# Nanobody substitutions at a helical site on a Mucilaginibacter sigma-70 region 2 protein

Target sequence: MKTTPAEQELIKAIARRDVAGAASLYDQYAGKLFKIICCSIADQQLAVAVLEETMLYIWNNCKDYHKQDSRLLLWMAGVARQMARKRVQSQQGSA

Starting nanobody (VHH): QVQLQESGGGLVQPGGSLTLSCAASGYTSSTYSMGWFRQAPGKENEGVAAIVLSSGGTTYADSVKGRFTISRDNAKDTVYLRMNSLKPEDTAIYYCASGRFVLFTGGRDAYWGQGTQVTVSS

In silico complex, binder last:
């Protein structure tokens, strides 16, 4: 499934590094990504920190998305899951 | 109540350098981010750089990438913006903002400093 016109416009806004692109990413996806992170992280403060790291990664690495023939949400969900797993593994190793 | 104190602005010639600082007090959460925004006359507020304090992750506007560096003092809740190779286009009031997701909300729910003027002129 190819990216939608709305997803393509968001990708362009992120590439331009403008405030509207950052706000659109947050408003459209932060809630969805948070739910994904909370599947493995029960601590709300920790989940919020992981969400912020996830969004920063997406923001800084959106160009890498063009190498994958998948929907933008699916790629971002993958980033969120990876970030959450990494944080859980770090806590288990440190505890 | 977070309080932000900015310093380091001034007049500099093109090609010059300045370092801005923003000291935050009254907040200790590791989930905060801090960012620099700027507003030139007749232009919209622009995000310049941001740092996520829990991880040290950073991002920059394309117009300043490679010239500006945001950093954090390990011993203090202080964030710096080192600005090199300044251009007349960098002339603006620079604002520090602190909160959650500062880059992604445009500082909507953030605490803001009073601003510091940076002028790049011959």
């Amino acid at each position: 499934m190819k990216t939608t016109p709305a997803e393509q416009e968001l990708i362009k806004a992120i590439a331009r590094r403008d405030v509207a692109g950052a706000a659109s990413l947050y408003d459209q996806y932060a809630g969805k990504l948070f739910k994904i992170i909370c599947c493995s992280i029960a601590d709300q403060q920790l989940a919020v920190a992981v969400l912020e790291e996830t969004m920063l990664y997406i923001w800084n690495n959106c160009k890498d998305y063009h190498k994958q023939d998948s929907r933008l949400l699916l790629w971002m969900a993958g980033v969120a899951r990876q970030m959450a797993r990494k944080r859980v593994q770090s806590q288990q190793g440190s505890a | 109540q977070v309080q932000l104190q900015e310093s380091g602005g001034g007049l500099v010639q093109p090609g010059g350098s300045l370092t801005l600082s923003c000291a935050a007090s009254g907040y200790t959460s590791s989930t905060y981010s801090m960012g620099w925004f700027r507003q030139a006359p007749g232009k919209e507020n622009e995000g310049v750089a941001a740092i996520v304090l829990s991880s040290g992750g950073t991002t920059y506007a394309d117009s300043v990438k490679g010239r500006f560096t945001i950093s954090r003092d390990n011993a203090k809740d202080t964030v710096y913006l080192r600005m090199n190779s300044l251009k007349p286009e960098d002339t603006a009031i620079y604002y520090c903002a602190s909160g959650r997701f500062v880059l992604f909300t445009g500082g909507r729910d953030a605490y803001w400093g009073q601003g510091t003027q940076v002028t790049v002129s011959s």

The target is an RNA polymerase sigma-70 region 2 domain-containing protein from Mucilaginibacter, and the sequence may cover only one domain. The site is mostly helical, with a hydrophobic patch (Leu25, Tyr26, Met55, Leu56, Trp59) bordered by acidic residues (Asp27, Glu52, Glu53). The starting nanobody meets it mainly through CDR2 and CDR3.

All structures and binding effects described here are computed, not measured. Residues are numbered sequentially along each chain, with no antibody numbering scheme. Every substitution is in the nanobody, and each mutant is built on and compared with the reference, the best design so far.

## CDR3 and the hydrophobic patch

The first mutant is V52A + F101Y + L103Q + F104S. In CDR2, Val52 rests against target Glu52 and Leu56. In CDR3, Phe101 lies among target Tyr26, Val48, Leu51, Glu52 and Met55, Leu103 touches target Trp59, and Phe104 covers the hydrophobic patch. The mutant is predicted to bind much worse, and no reliable pose emerges. Making several nonpolar side chains smaller or more polar probably leaves the patch poorly covered.

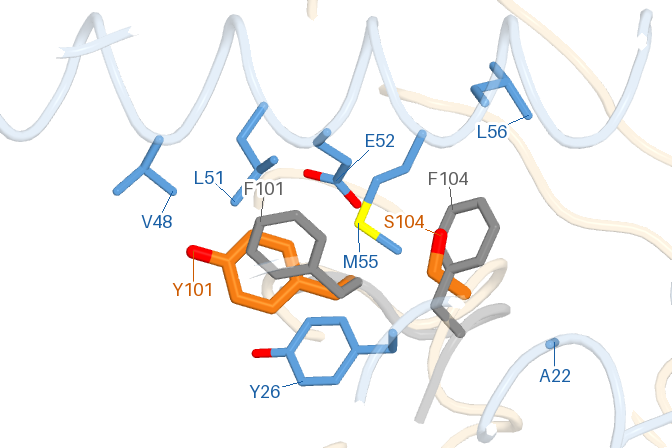
F101Y and F104S overlaid on the reference pose near target Tyr26, Glu52 and Met55, with old side chains gray, new ones orange and target residues blue. Throughout, dashed lines are the polar contacts of just the one model drawn; some don't hold up in repeat predictions, and the text doesn't count them.

T59S + F101L + L103I + T105S changes Phe101 and Leu103 along with two threonines. Nanobody Thr59 contacts target Leu56 and hydrogen-bonds to target Trp59 and Asn60, while Thr105 leans on target Tyr26. The predicted effect is negative. The pose is uncertain, so contacts cannot explain the loss, although each serine gives up a methyl group that may help packing.

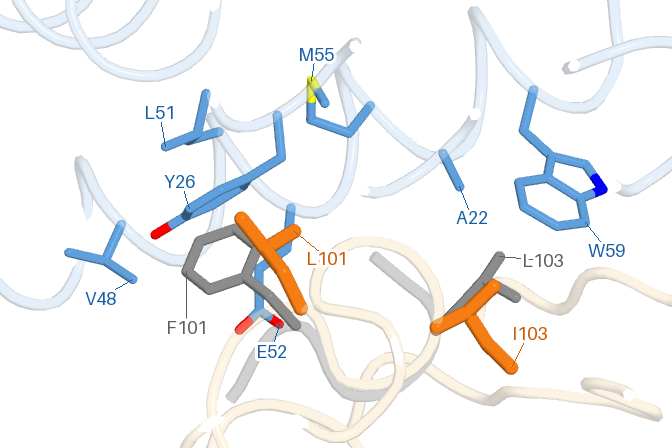
F101L and L103I near target Tyr26, Met55 and Trp59.

S55K + F104T replaces Ser55, which sits against target Glu53, and the patch-covering Phe104. This pair is strongly disfavored by the calculation and yields no dependable pose. Threonine may be too small and polar for the patch, and any attraction between the lysine and target Glu53 is evidently not enough.

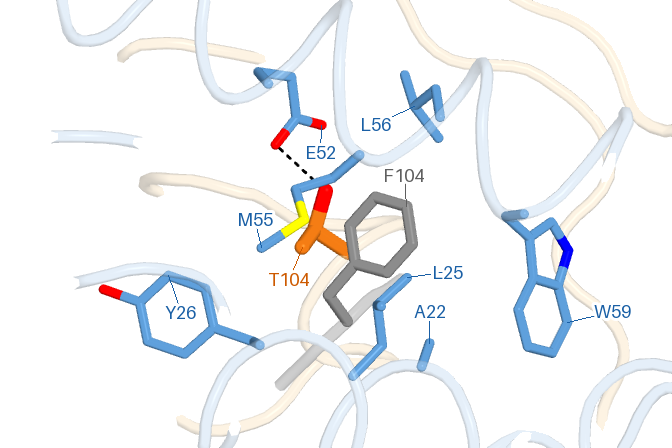
F104T among target Leu25, Tyr26, Met55, Leu56 and Trp59.

In G57D + F101N, Gly57 only grazes target Leu56, whereas Phe101 packs broadly from target Tyr26 to Met55 and hydrogen-bonds to target Glu52 through its backbone. The mutant is predicted to bind much better and becomes the reference. Asp57 remains peripheral. Asn101 keeps the backbone bond and the contact with target Tyr26, and nanobody Tyr32 now meets target Glu52. A small polar residue may suit the surroundings of that carboxylate better than a ring, though the two substitutions cannot be separated.

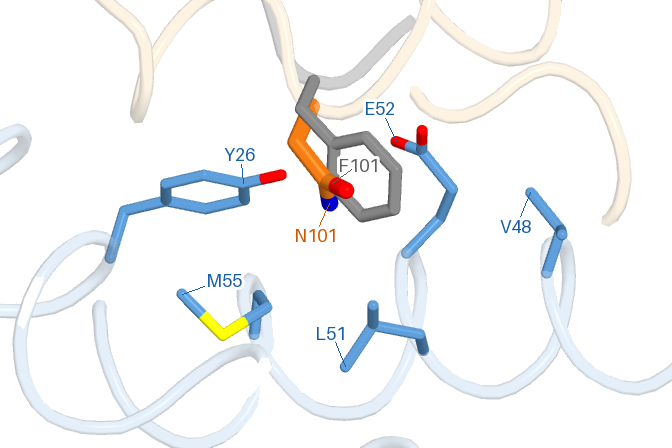
F101N beside target Tyr26, Val48, Leu51, Glu52 and Met55.

V52L + L103I + F104I + T105L revisits Val52 (on target Glu52 and Leu56), Leu103 (on target Trp59), Phe104 (on the patch) and Thr105 (on target Tyr26). It is predicted to improve binding, and all four substitutions carry forward. Leu52 additionally reaches target Glu53, Ile103 merely brushes target Val19, and Leu105 stays on target Tyr26. Ile104 covers target Tyr26, Met55, Leu56 and Trp59, less ground than the phenylalanine did.

Elsewhere, nanobody Arg100 leaves target Val48 to lie against target Tyr26 and form a salt bridge with target Glu52. Nanobody Ser33 loses its bond to that glutamate, and Asn101 its packing on the tyrosine. The new charge pair and the longer reach of Leu52 are plausible sources of the gain.

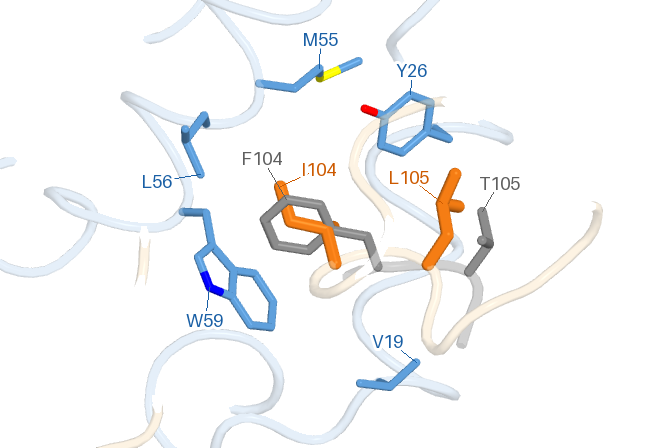
F104I and T105L, with the two binders superimposed, near target Tyr26, Met55, Leu56 and Trp59.

## The acidic rim and target Tyr26

S55T + L105Y enlarges Ser55, next to target Glu53, and Leu105, next to target Tyr26. The predicted effect is strongly negative, and the reference stands. Both new residues keep the same partners, so the contacts do not account for the drop.

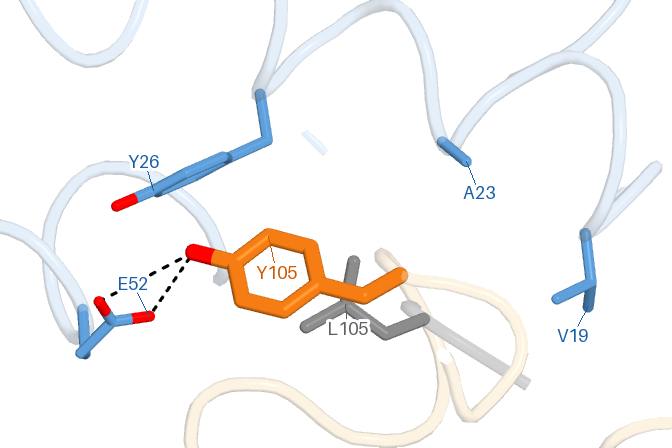
L105Y near target Val19, Ala23 and Tyr26.

R100Y + G106L replaces Arg100, with its salt bridge to target Glu52 and contact with target Tyr26, and Gly106, which just skims target Val19. The calculation strongly disfavors it. Tyr100 lies against target Val48 and Glu52, and Leu106 makes firmer contact with target Val19. The added nonpolar contact probably cannot repay the lost charge pair.

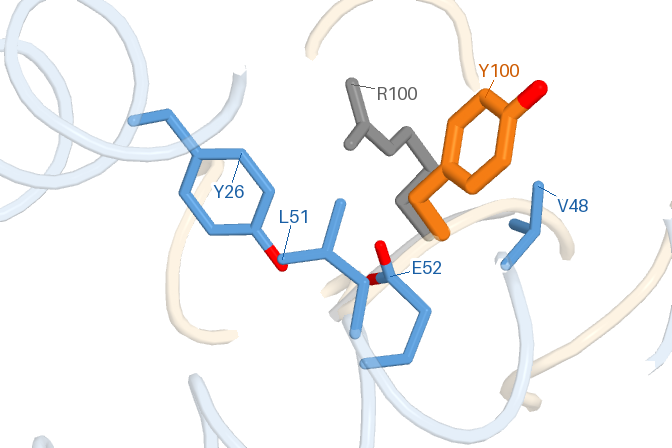
R100Y beside target Tyr26, Val48, Leu51 and Glu52.

G106S + R108W alters the same glycine together with Arg108, the salt-bridge partner of target Asp27. This mutant is predicted to bind far worse, with no trustworthy pose. Tryptophan cannot balance the aspartate's charge, and the loop may also depend on the flexibility of glycine.

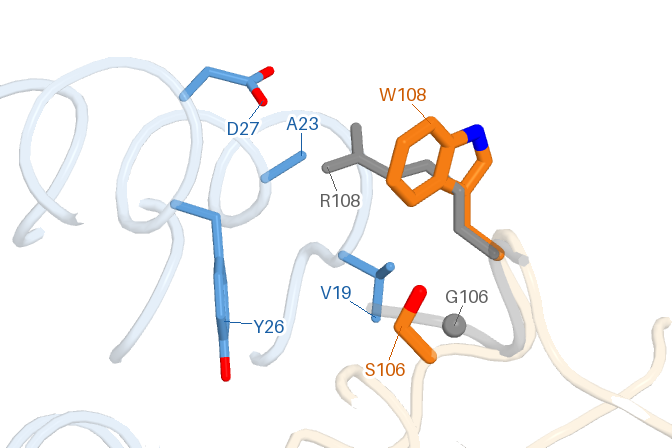
R108W and G106S overlaid on the reference pose near target Val19, Tyr26 and Asp27.

## CDR2 and neighboring contacts

L52R + S54Y + S55K + L105Y changes three residues that meet target Glu53. Leu52 also touches target Glu52 and Leu56, Ser54 supplies a hydrogen bond, and Ser55 lies alongside. Leu105 rests on target Tyr26. The combination is predicted to impair binding severely, and its pose is unresolved. Positive charge might seem suited to an acidic surface, but these large side chains may not fit where CDR2 approaches the helix.

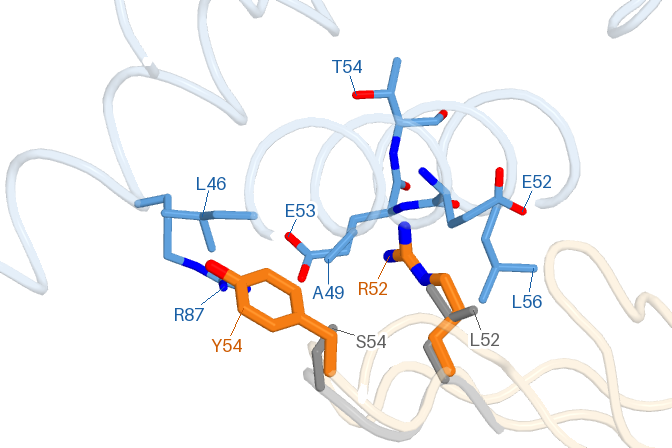
L52R and S54Y overlaid on the reference pose near target Glu52, Glu53 and Leu56.

T58V + L105R pairs Thr58, whose backbone hydrogen-bonds to target Asn60, with Leu105 on target Tyr26. The mutant is favored by the calculation and becomes the reference. Val58 keeps the bond, which needs no side-chain hydroxyl, and Arg105 still lies against the tyrosine. Arginine may suit an aromatic ring with acidic neighbors, but no new salt bridge appears and the contacts leave the gain unexplained.

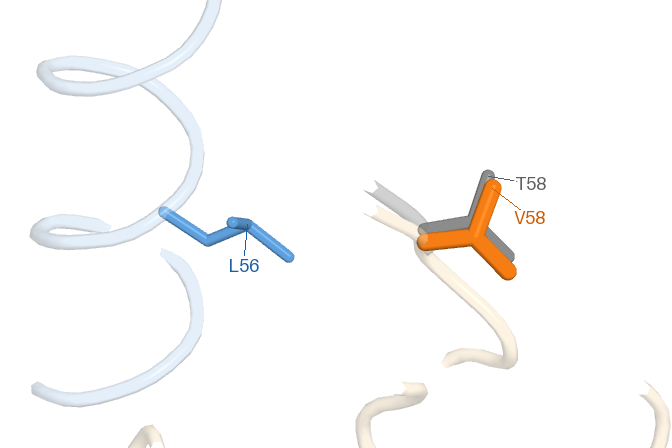
T58V near target Leu56.

L52Q + S54G replaces Leu52, on target Glu52, Glu53 and Leu56, and Ser54, which is bonded to target Glu53. The predicted effect is large and negative, and no convincing pose is found. Losing both a nonpolar contact and the serine hydroxyl likely loosens the hold of CDR2.

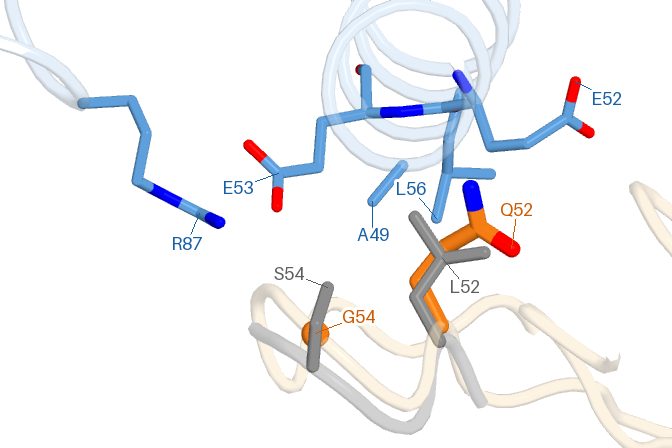
L52Q and S54G overlaid on the reference pose near target Glu52, Glu53 and Leu56.

## The patch and the CDR1 edge

S54T + D57R + V58A + I104M involves Ser54 (bonded to target Glu53), Asp57 (grazing target Leu56), Val58 (backbone bond to target Asn60) and Ile104 on the patch. It is predicted to bind much worse. Arg57 forms a salt bridge with target Glu53, Ala58 keeps the backbone bond, and Met104 extends to target Ala22 and Leu25. However, Thr54 loses the serine's hydrogen bond. In CDR1, Ser29 loses its backbone bond to target Gln45 and Tyr32 leaves target Glu52. The new contacts may come at the price of shifting the nanobody.

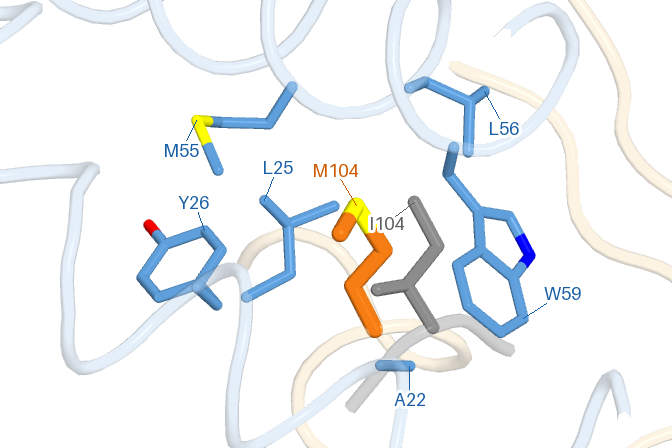
I104M among target Ala22, Leu25, Tyr26, Met55, Leu56 and Trp59.

S29T + I104V changes Ser29, with its bond to target Gln45, and shortens Ile104, which spans target Tyr26, Met55, Leu56 and Trp59. This is predicted to impair binding. Thr29 makes no lasting contact, Val104 retains only target Tyr26 and Trp59, and nanobody Ser54 loses its bond to target Glu53. Valine is probably slightly too short to fill the patch.

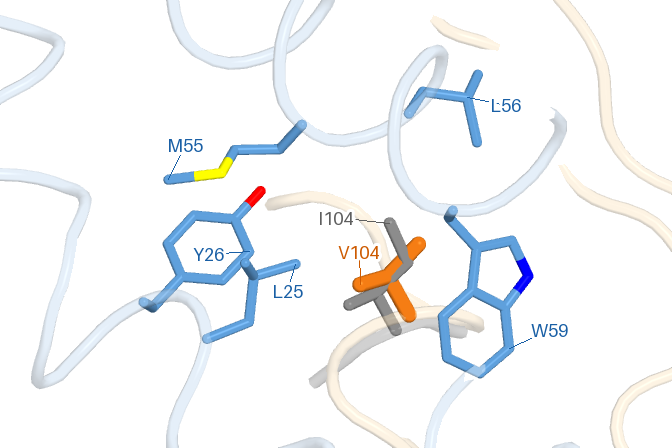
I104V near target Tyr26, Met55, Leu56 and Trp59.

S29G + L52F + R100K + G106S spans all three loops: Ser29 at target Gln45, Leu52 at target Glu52, Glu53 and Leu56, Arg100 at target Tyr26 and Glu52, and Gly106 near target Val19. The calculation disfavors it heavily and gives no reliable pose. Lysine keeps the charge but lacks arginine's flat guanidinium group, and phenylalanine may crowd the helix. Neither can be singled out as the cause.

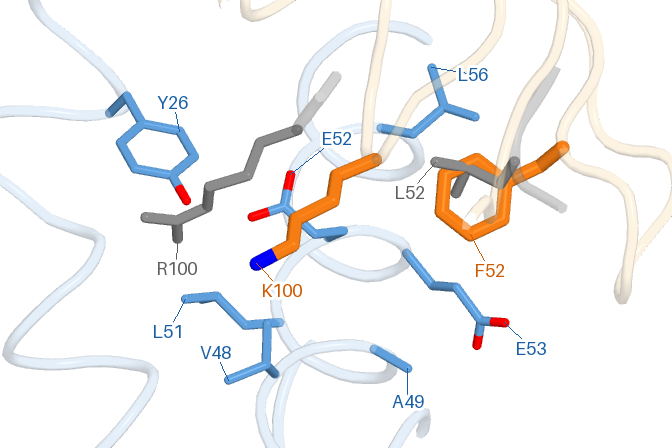
L52F and R100K near target Tyr26, Glu52, Glu53 and Leu56.

L52A + I104M changes the two aliphatic residues that share target Leu56, Leu52 from the acidic side and Ile104 from the patch. The mutant is predicted to bind far worse. Ala52 scarcely reaches the target, while Met104 picks up target Ala22 and Leu25 but lets go of target Leu56. Nanobody Thr59 also leaves that leucine, and Ser29 loses target Gln45. Uncovering target Leu56 is a likely cost.

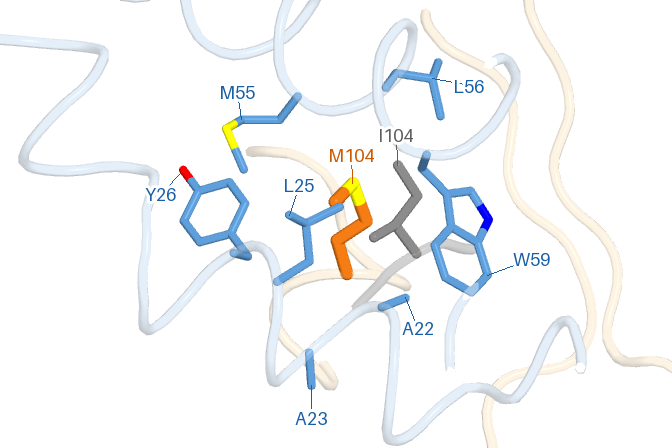
I104M near target Ala22, Leu25, Tyr26, Met55, Leu56 and Trp59.

## Around target Glu52

Y32Q + R100F replaces Tyr32, which lies over target Val48, Ala49 and Glu52, and Arg100, the glutamate's charged partner. The predicted effect is strongly negative, and the pose cannot be placed with confidence. Removing both the ring packing and the salt bridge probably leaves this part of the helix poorly held.

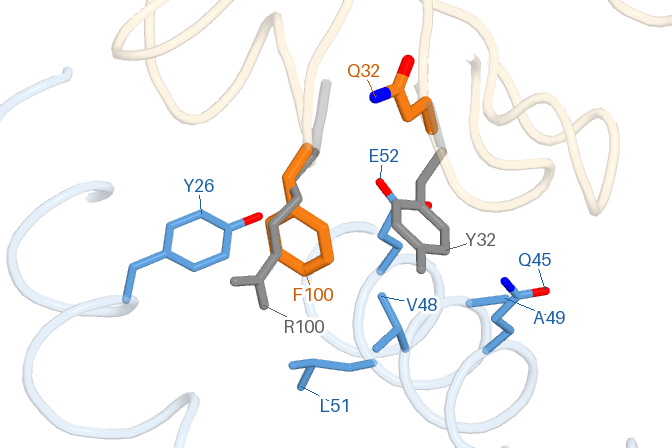
R100F and Y32Q near target Tyr26, Val48, Ala49 and Glu52.

Y32S + L52I + D57M + R100Y changes the same two residues, plus Leu52 on target Glu52, Glu53 and Leu56, and Asp57 at the edge of target Leu56. It is predicted to bind worse. Nanobody Ser32 and Ser33 hydrogen-bond to target Glu52, and Tyr100 bonds to the backbone of target Val48 and Glu52. Ile52 keeps the leucine's partners, and Met57 adds packing on target Glu53, Leu56 and Tyr57. The salt bridge is gone, as are the bonds from nanobody Ser29 and Ser54, and the neutral replacements seem to compensate only partly.

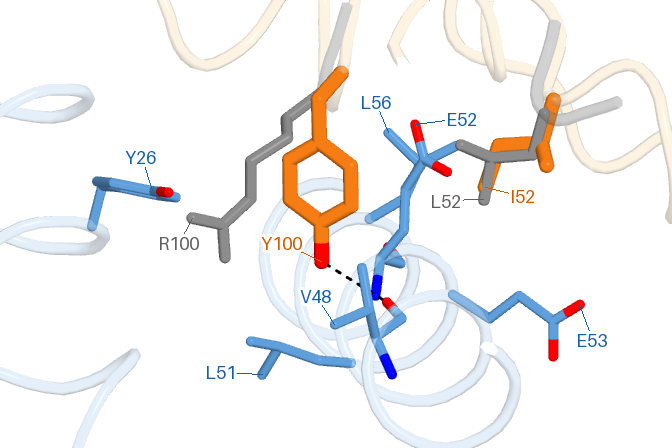
R100Y and L52I near target Tyr26, Val48, Glu52, Glu53 and Leu56.

## The resulting interface

The best design is the reference established by T58V + L105R. Relative to the start it carries V52L + G57D + T58V + F101N + L103I + F104I + T105R. It is predicted to bind much better than the starting nanobody, with a confidently modelled interface.

Final sequence: QVQLQESGGGLVQPGGSLTLSCAASGYTSSTYSMGWFRQAPGKENEGVAAILLSSGDVTYADSVKGRFTISRDNAKDTVYLRMNSLKPEDTAIYYCASGRNVIIRGGRDAYWGQGTQVTVSS

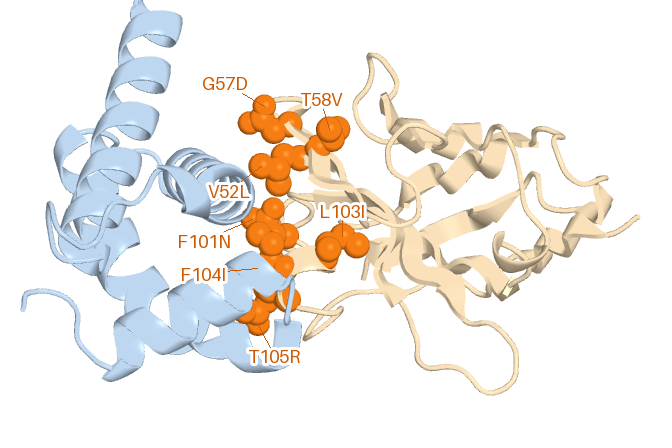
The whole final complex, with the target pale blue, the nanobody pale orange and side chains that differ from the start shown as orange spheres.

Every mutant combines substitutions, so preferences at single positions are inferences. On the hydrophobic patch, the predictions favor a substantial nonpolar side chain at nanobody position 104, with isoleucine in the best design, and leucine at 52 to share target Leu56. Arginine at 105 lies against target Tyr26.

On the acidic rim, they favor nanobody Arg100 for target Glu52, Arg108 for target Asp27, and small serines at 54 and 55 beside target Glu53. Nanobody Asn101 hydrogen-bonds to target Tyr26 and Glu52, and Tyr32 covers the adjoining helix surface. At the edges, nanobody Thr59 and the backbone at 58 hold target Asn60, while the Ser29 backbone holds target Gln45.

The predictions disfavor mutants that put small or polar residues at nanobody position 104, replace Arg100 or Arg108, enlarge the serines at 54 and 55, or add a side chain at Gly106. Extra contacts are a poor guide on their own: mutants with Met104, Arg57 or Leu106 touch more of the target locally yet are predicted to bind much worse.